Researcher: An aspartate sits on a helix beside a hydrophobic patch in our target, dihydroneopterin aldolase from Desulfurobacteriaceae. The binder is a nanobody, numbered sequentially along its chain.

The target is: MIKRSVFIEGMKLHVKCGVFEEERKLGVQVLIDIRVESTEFVDYQELYELIFKTASEMQFTYLEDLGEILLNKVRKRWNPECIEIKMTKLSVPFQHSFSKAGVNLIWKR

The starting binder is: QLQLVESGGGLVQAGGSMRLSCAASRNLDFLEMGWHRQAPGKQRELVAKILLRSISYADSVKGRFTISRDNTKNTVYLQMNSLKVEDTAVYYCAAYDYLDEKHYWGQGTQVTVSS

Backbone model:
Amino acid sequence: MIKRSVFIEGMKLHVKCGVFEEERKLGVQVLIDIRVESTEFVDYQELYELIFKTASEMQFTYLEDLGEILLNKVRKRWNPECIEIKMTKLSVPFQHSFSKAGVNLIWKR
Amino acid sequence: QLQLVESGGGLVQAGGSMRLSCAASRNLDFLEMGWHRQAPGKQRELVAKILLRSISYADSVKGRFTISRDNTKNTVYLQMNSLKVEDTAVYYCAAYDYLDEKHYWGQGTQVTVSS
């Protein structure tokens, strides 16, 4: 059985997200990588637009919450076998020695 | 189809407390639940909202009001403390369903704060 997936990598978005109120008001920059494994055709432009619209209209404390909403929207639209979403925050409000940090959500049917 | 039913409103003296409840006709998964209020002659305004772990409040109620939810009862609460006369309004429960992209409203419950 051939498994097919569509992906977008490095989608840079401005999202209103964070533990601090000013982060939620001003926003932060996030990179989104997504892979959707589906037997249905997945138009990557439609996938991009779904992600962009959702991120633009939501305000969050935690990136995981954006991820959960996105997973369920993609499930509803394409009924896929697998979804992987990685969200990388491009800046954090503390001193660090790592190159990037974020969350990774995986859903399998 | 989502139905929302508010309860718990009434008359309270300034400085007092009151808890509003909003029962939903289904589970709260992926619903952004919230409370809005409309004072006489004013536009409806957001008071508080909750989505998953994310909570936000209007500046005018921060520190005095607390939104919470009980998923086993499909119910959202608004605990209102240190009430002021200017909190007098009809309070509406609202939901936005991110999956169907529709807004739902309750019928409202009157809260009256007397001096």

How do they meet?

Modeller: All structures and binding outcomes here are computed predictions, not measurements. That aspartate, target Asp65, forms a salt bridge with binder Arg53 and a hydrogen bond with Ser54, both in CDR2. Binder Phe30, Leu51 and Tyr98 gather around target Ile69, while CDR3 reaches the target's Lys53, Lys73 and Lys76.

Researcher: Characterise the binding outcome of Y96I with K102E, both in CDR3.

Modeller: Predicted binding improves, and this variant becomes the incumbent, the design that further substitutions build on. Binder Tyr96 only grazes target Glu57, and neither Ile96 nor either residue at 102 holds a steady contact. Elsewhere, binder Leu99 gains packing against target Lys76, while Tyr98 loses target Met58 and Glu101 loses its salt bridge to target Lys73. These shifts do not clearly explain the gain.

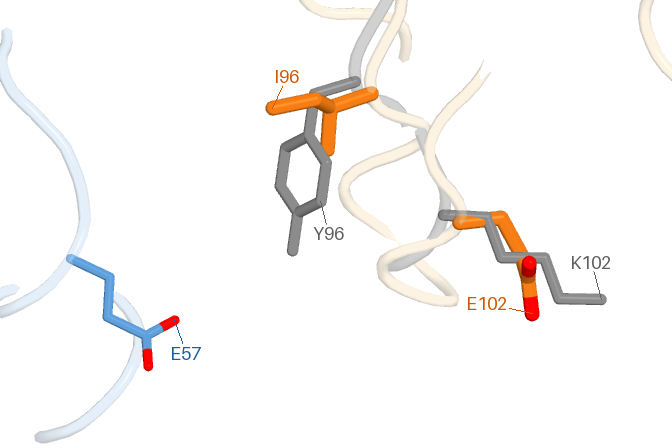
Y96I and K102E with target Glu57; old side chains are gray, new ones orange and target residues blue. Throughout, dashed lines are the polar contacts of just the one model drawn; the text goes by what most predictions agree on, which may be fewer bonds.

Researcher: Is L51F with R53G, in CDR2, an improvement or a regression?

Modeller: A large predicted regression, with no reliable pose. In the incumbent, Leu51 rests against target Met58 and Ile69, while Arg53 lies on target Tyr62 and pairs with Asp65. Glycine removes that charge and phenylalanine may crowd the patch, so either could be responsible.

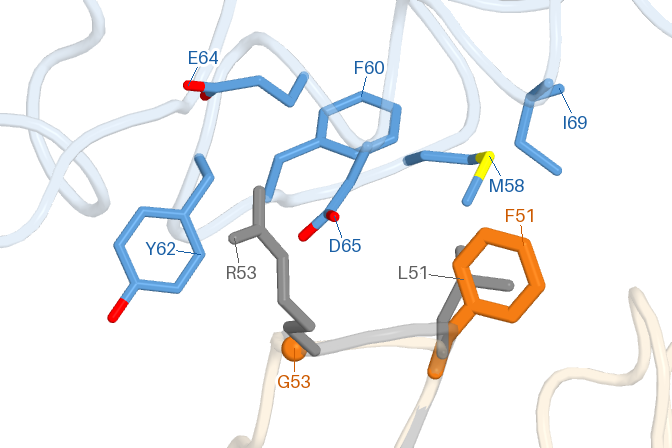
L51F and R53G with target Met58, Tyr62, Asp65 and Ile69.

Researcher: True or false: with L51K and S54N in CDR2, binding matches the incumbent's.

Modeller: False; it is predicted to be far weaker, and the binder's placement is uncertain. Binder Ser54 hydrogen-bonds to target Asp65 and the Thr61 backbone, which asparagine may disturb. Lysine at 51 would bring a charge against target Met58 and Ile69, plausibly a costly burial.

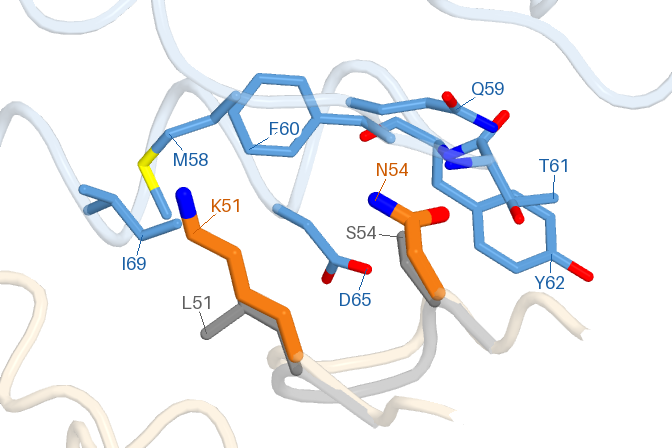
S54N and L51K, laid onto the incumbent's pose, with target Met58, Thr61, Asp65 and Ile69.

Researcher: Explain what L52Y in CDR2 and D100Q in CDR3 do to binding.

Modeller: They severely impair modelled binding, leaving no dependable complex. Binder Leu52 fits against target Asp65, Glu68 and Ile69, whereas Asp100 only brushes target Lys76. Tyrosine may be too bulky for that helix face, though losing an acid near a lysine could also matter.

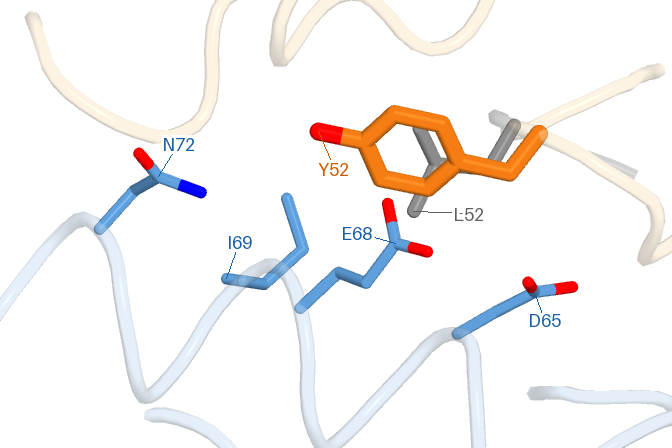
L52Y with target Asp65, Glu68, Ile69 and Asn72.

Researcher: Does L52Y with L99Q, in CDR3, represent an improvement?

Modeller: No, a large computed regression, again without a trustworthy pose. Binder Leu99 lies along target Asn72, Lys73 and Lys76. Lysine stems offer nonpolar surface that probably suits leucine better than glutamine, but both trials with Tyr52 fare badly, so it is equally suspect.

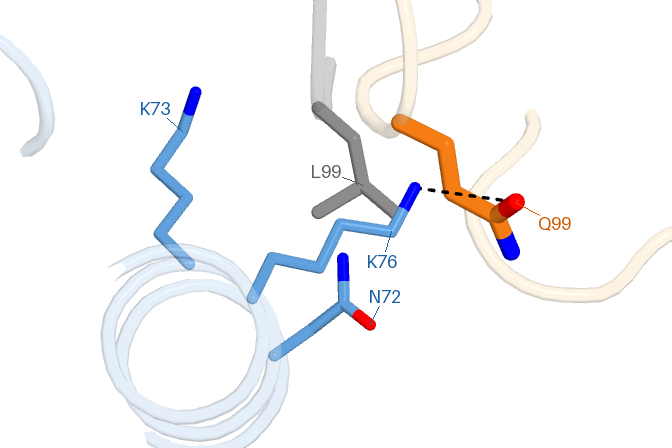
L99Q with target Asn72, Lys73 and Lys76.

Researcher: Characterise the outcome of Y98F with L99F, neighbours in CDR3.

Modeller: Predicted binding is greatly impaired, and the docking is unresolved. The incumbent's Tyr98 touches target Ile69 and hydrogen-bonds to Asn72, with its backbone bonding to Lys73. The pair removes a hydroxyl and swaps branched Leu99 for a larger, flat ring; their effects cannot be separated.

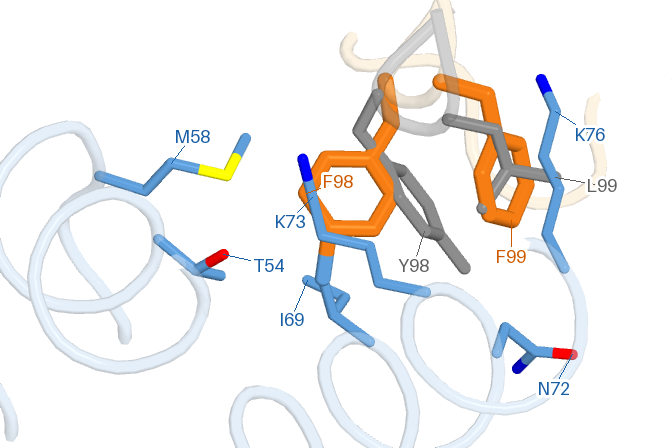
L99F and Y98F with target Met58, Ile69, Asn72, Lys73 and Lys76.

Researcher: Is Y98M with L99W an improvement or a regression?

Modeller: A steep regression in the prediction, with no clear binding mode. Flexible methionine replaces the ring against target Ile69, and tryptophan may overfill Leu99's place beside target Lys73 and Lys76. Hydrophobicity alone seems insufficient here.

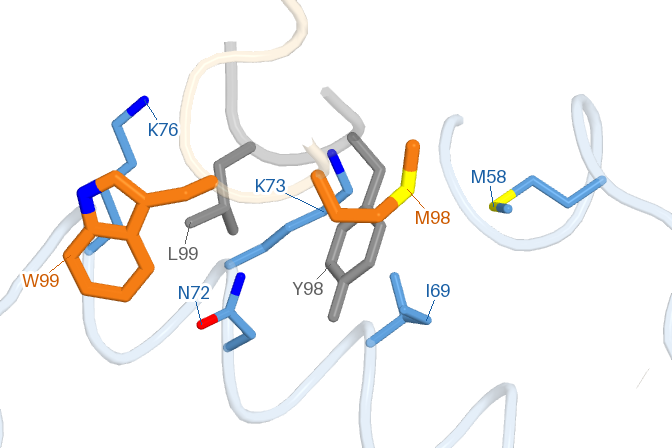
Y98M and L99W with target Ile69, Asn72, Lys73 and Lys76.

Researcher: True or false: with S54N and S56N in CDR2, binding matches the incumbent's.

Modeller: True; predicted binding is about the same, and the incumbent stays. Binder Asn54 keeps serine's packing against target Phe60 and its bond to the Thr61 backbone, but loses the bonds to Asp65. Binder position 56 only skims target Gln59 either way. Asparagine thus looks tolerable at 54, which points to L51K in the earlier pairing.

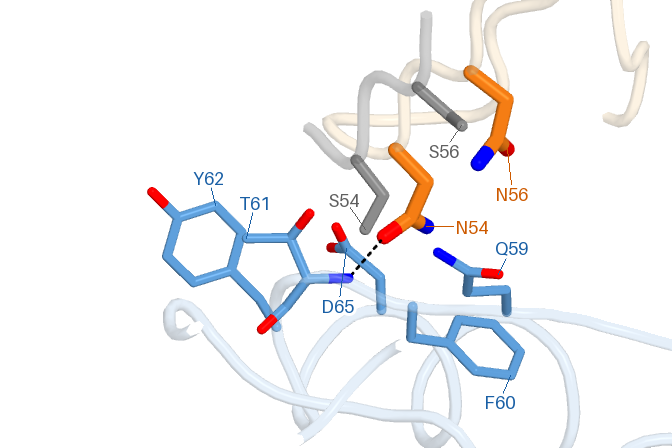
S54N and S56N with target Gln59, Phe60, Thr61 and Asp65.

Researcher: Explain what S54V with L99W does to binding.

Modeller: It sharply lowers expected binding, and no convincing pose emerges. Valine lacks the hydroxyl that serine offers target Thr61 and Asp65, and tryptophan again adds bulk beside the target's lysines. Either could account for the loss.

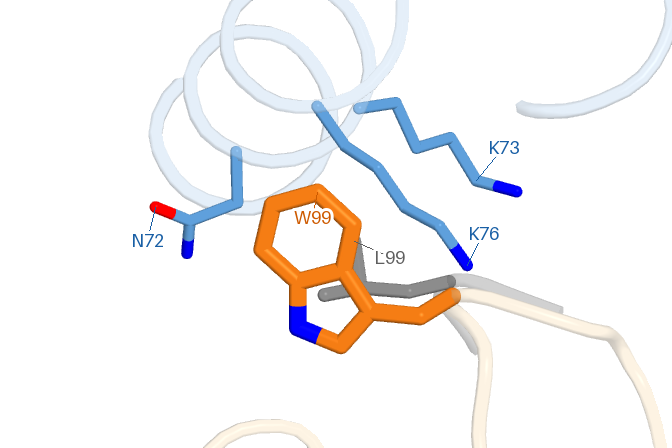
L99W, laid onto the incumbent's pose, with target Asn72, Lys73 and Lys76.

Researcher: Does S54G with L99M represent an improvement?

Modeller: No, a large predicted regression, too uncertain in pose to assign contacts. Glycine removes the side chain facing target Thr61 and Asp65 and may loosen CDR2. Methionine stays nonpolar but may not reproduce leucine's fit along the helix.

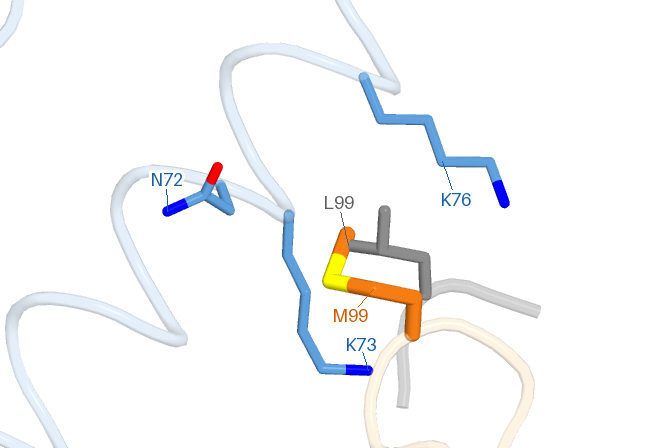
L99M with target Asn72, Lys73 and Lys76.

Researcher: Characterise the outcome of R53A with S54N.

Modeller: Computed binding is heavily impaired, with no settled pose. Since Asn54 is tolerated alongside Asn56, alanine is the likelier cause. It cannot form arginine's salt bridge to target Asp65 and offers Tyr62 little surface.

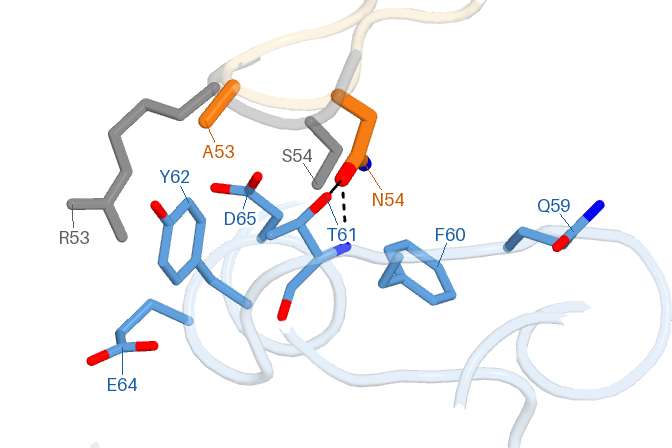
S54N and R53A with target Phe60, Thr61, Tyr62 and Asp65.

Researcher: Is L52K with S54N an improvement or a regression?

Modeller: A major predicted regression, and the binder cannot be placed reliably. Lysine might seem suited to target Asp65 and Glu68, but binder Leu52 packs against both and against Ile69. I infer that this position needs a nonpolar fit more than an opposite charge.

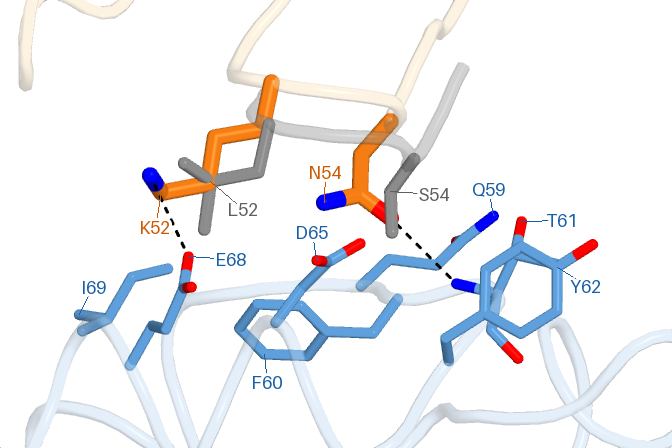
S54N and L52K with target Thr61, Asp65, Glu68 and Ile69.

Researcher: True or false: with F30N in CDR1 and S56F in CDR2, binding matches the incumbent's.

Modeller: False; it is predicted to be better, and this becomes the incumbent. Binder Asn30 hydrogen-bonds to target Asn72, where phenylalanine only packs. Whereas Ser56 hardly reaches target Gln59, Phe56 lies against Arg24, Gln59 and Phe60. Binder Lys49 also gains a hydrogen bond to target Gln59, and Leu51 now meets Phe60. Both the polar match and the broader packing may contribute.

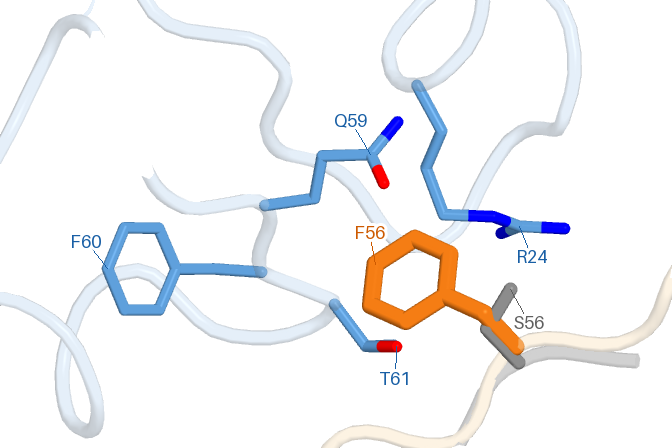
S56F with target Arg24, Gln59, Phe60 and Thr61.

Researcher: Explain what L51V with Y98L does to binding.

Modeller: It greatly weakens modelled binding, leaving the pose in doubt. The incumbent's Leu51 and Tyr98 both cover target Met58 and Ile69, and Tyr98 also bonds to Asn72 and Lys73. Shrinking both may leave that patch poorly covered.

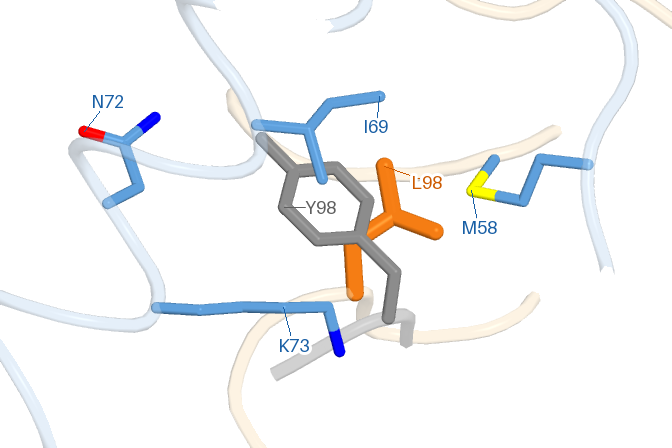
Y98L with target Met58, Ile69, Asn72 and Lys73.

Researcher: Does Y98R with E101K, both in CDR3, represent an improvement?

Modeller: No, predicted binding falls far, with no credible pose. Binder Glu101 pairs with target Lys53, although it sits near the like-charged Glu57. Lysine forfeits that salt bridge, and arginine replaces the ring on the hydrophobic patch. Both add positive charge near the target's lysines, so repulsion is plausible.

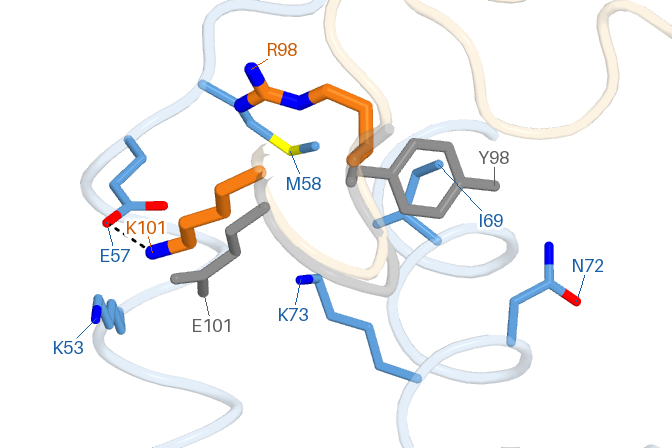
Y98R and E101K with target Lys53, Glu57, Met58, Ile69 and Lys73.

Researcher: Characterise the outcome of L51V with I96Y, which restores the original tyrosine.

Modeller: Predicted binding improves, giving a new incumbent. Val51 keeps only target Met58, giving up Phe60 and Ile69, and Tyr96 grazes target Glu57 where isoleucine has no steady contact. Binder Ser54 gains a bond to the target's Tyr62 backbone, and Glu101 regains its salt bridge to target Lys73 while escaping Glu57. Binder Tyr98 loses its bond to target Asn72. The indirect gains may explain the result, though neither substitution is isolated. With valine acceptable here, Y98L looks the likelier problem in the earlier pairing.

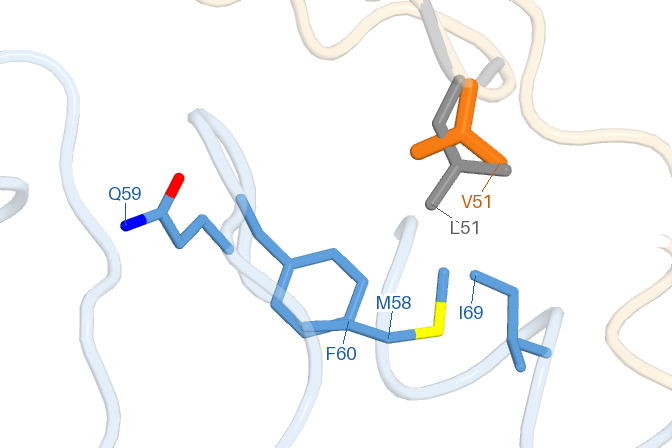
L51V with target Met58, Gln59, Phe60 and Ile69.

Researcher: Is K49H with R53L, in CDR2, an improvement or a regression?

Modeller: A predicted regression, so the incumbent stays. His49 loses lysine's hydrogen bond to target Gln59. Leu53 keeps the packing against target Tyr62 and the backbone bond to Asp65, but not the salt bridge. That retained packing may be why the loss is milder than in the trials with glycine or alanine there.

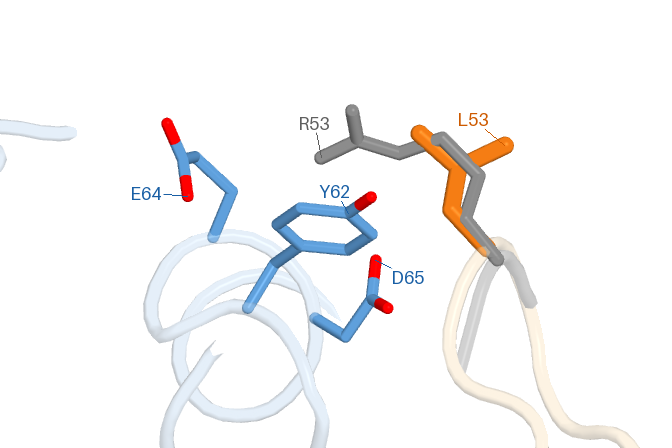
R53L with target Tyr62, Glu64 and Asp65.

Researcher: Which design is best overall?

Modeller: The one carrying F30N, L51V, S56F and K102E, with position 96 back to tyrosine. It is predicted to bind far better than the start, with a confidently modelled interface.

Its sequence is: QLQLVESGGGLVQAGGSMRLSCAASRNLDNLEMGWHRQAPGKQRELVAKIVLRSIFYADSVKGRFTISRDNTKNTVYLQMNSLKVEDTAVYYCAAYDYLDEEHYWGQGTQVTVSS

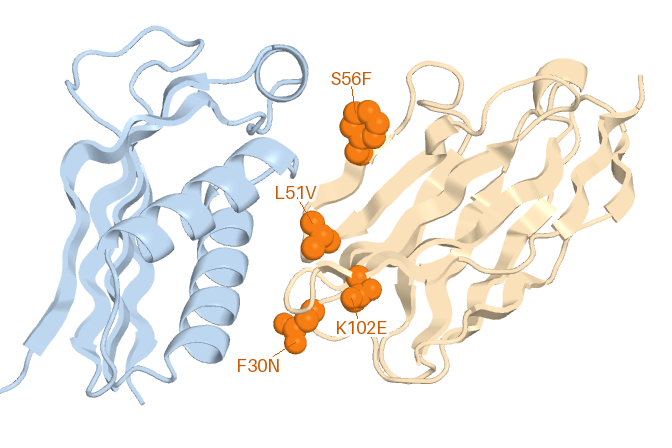
The final complex, with the target pale blue, the binder pale orange and side chains that differ from the start as orange spheres.

Researcher: What does this target want from a binder?

Modeller: The predictions favor a CDR2 fitted around target Asp65: leucine at 52 for packing, arginine at 53 for the salt bridge, and a small hydrogen-bonding residue at 54, serine or possibly asparagine. Target Met58 and Ile69 suit a modest aliphatic residue at binder position 51 and tyrosine at 98. The target's lysines suit binder Leu99 along their stems and acids at their tips, with Asp100 pairing with target Lys76, and Glu101 with Lys53 and Lys73.

At the edges, they favor binder Lys49 facing target Gln59, and Asn30 together with Phe56, although that ring's packing is not among the final design's contacts. They disfavor variants with lysine at 51 or 52, a ring at 51, 52 or 99, a stripped-down side chain at 53, or added positive charge at 98 and 101. All those substitutions come paired with another, so each individual warning is an inference.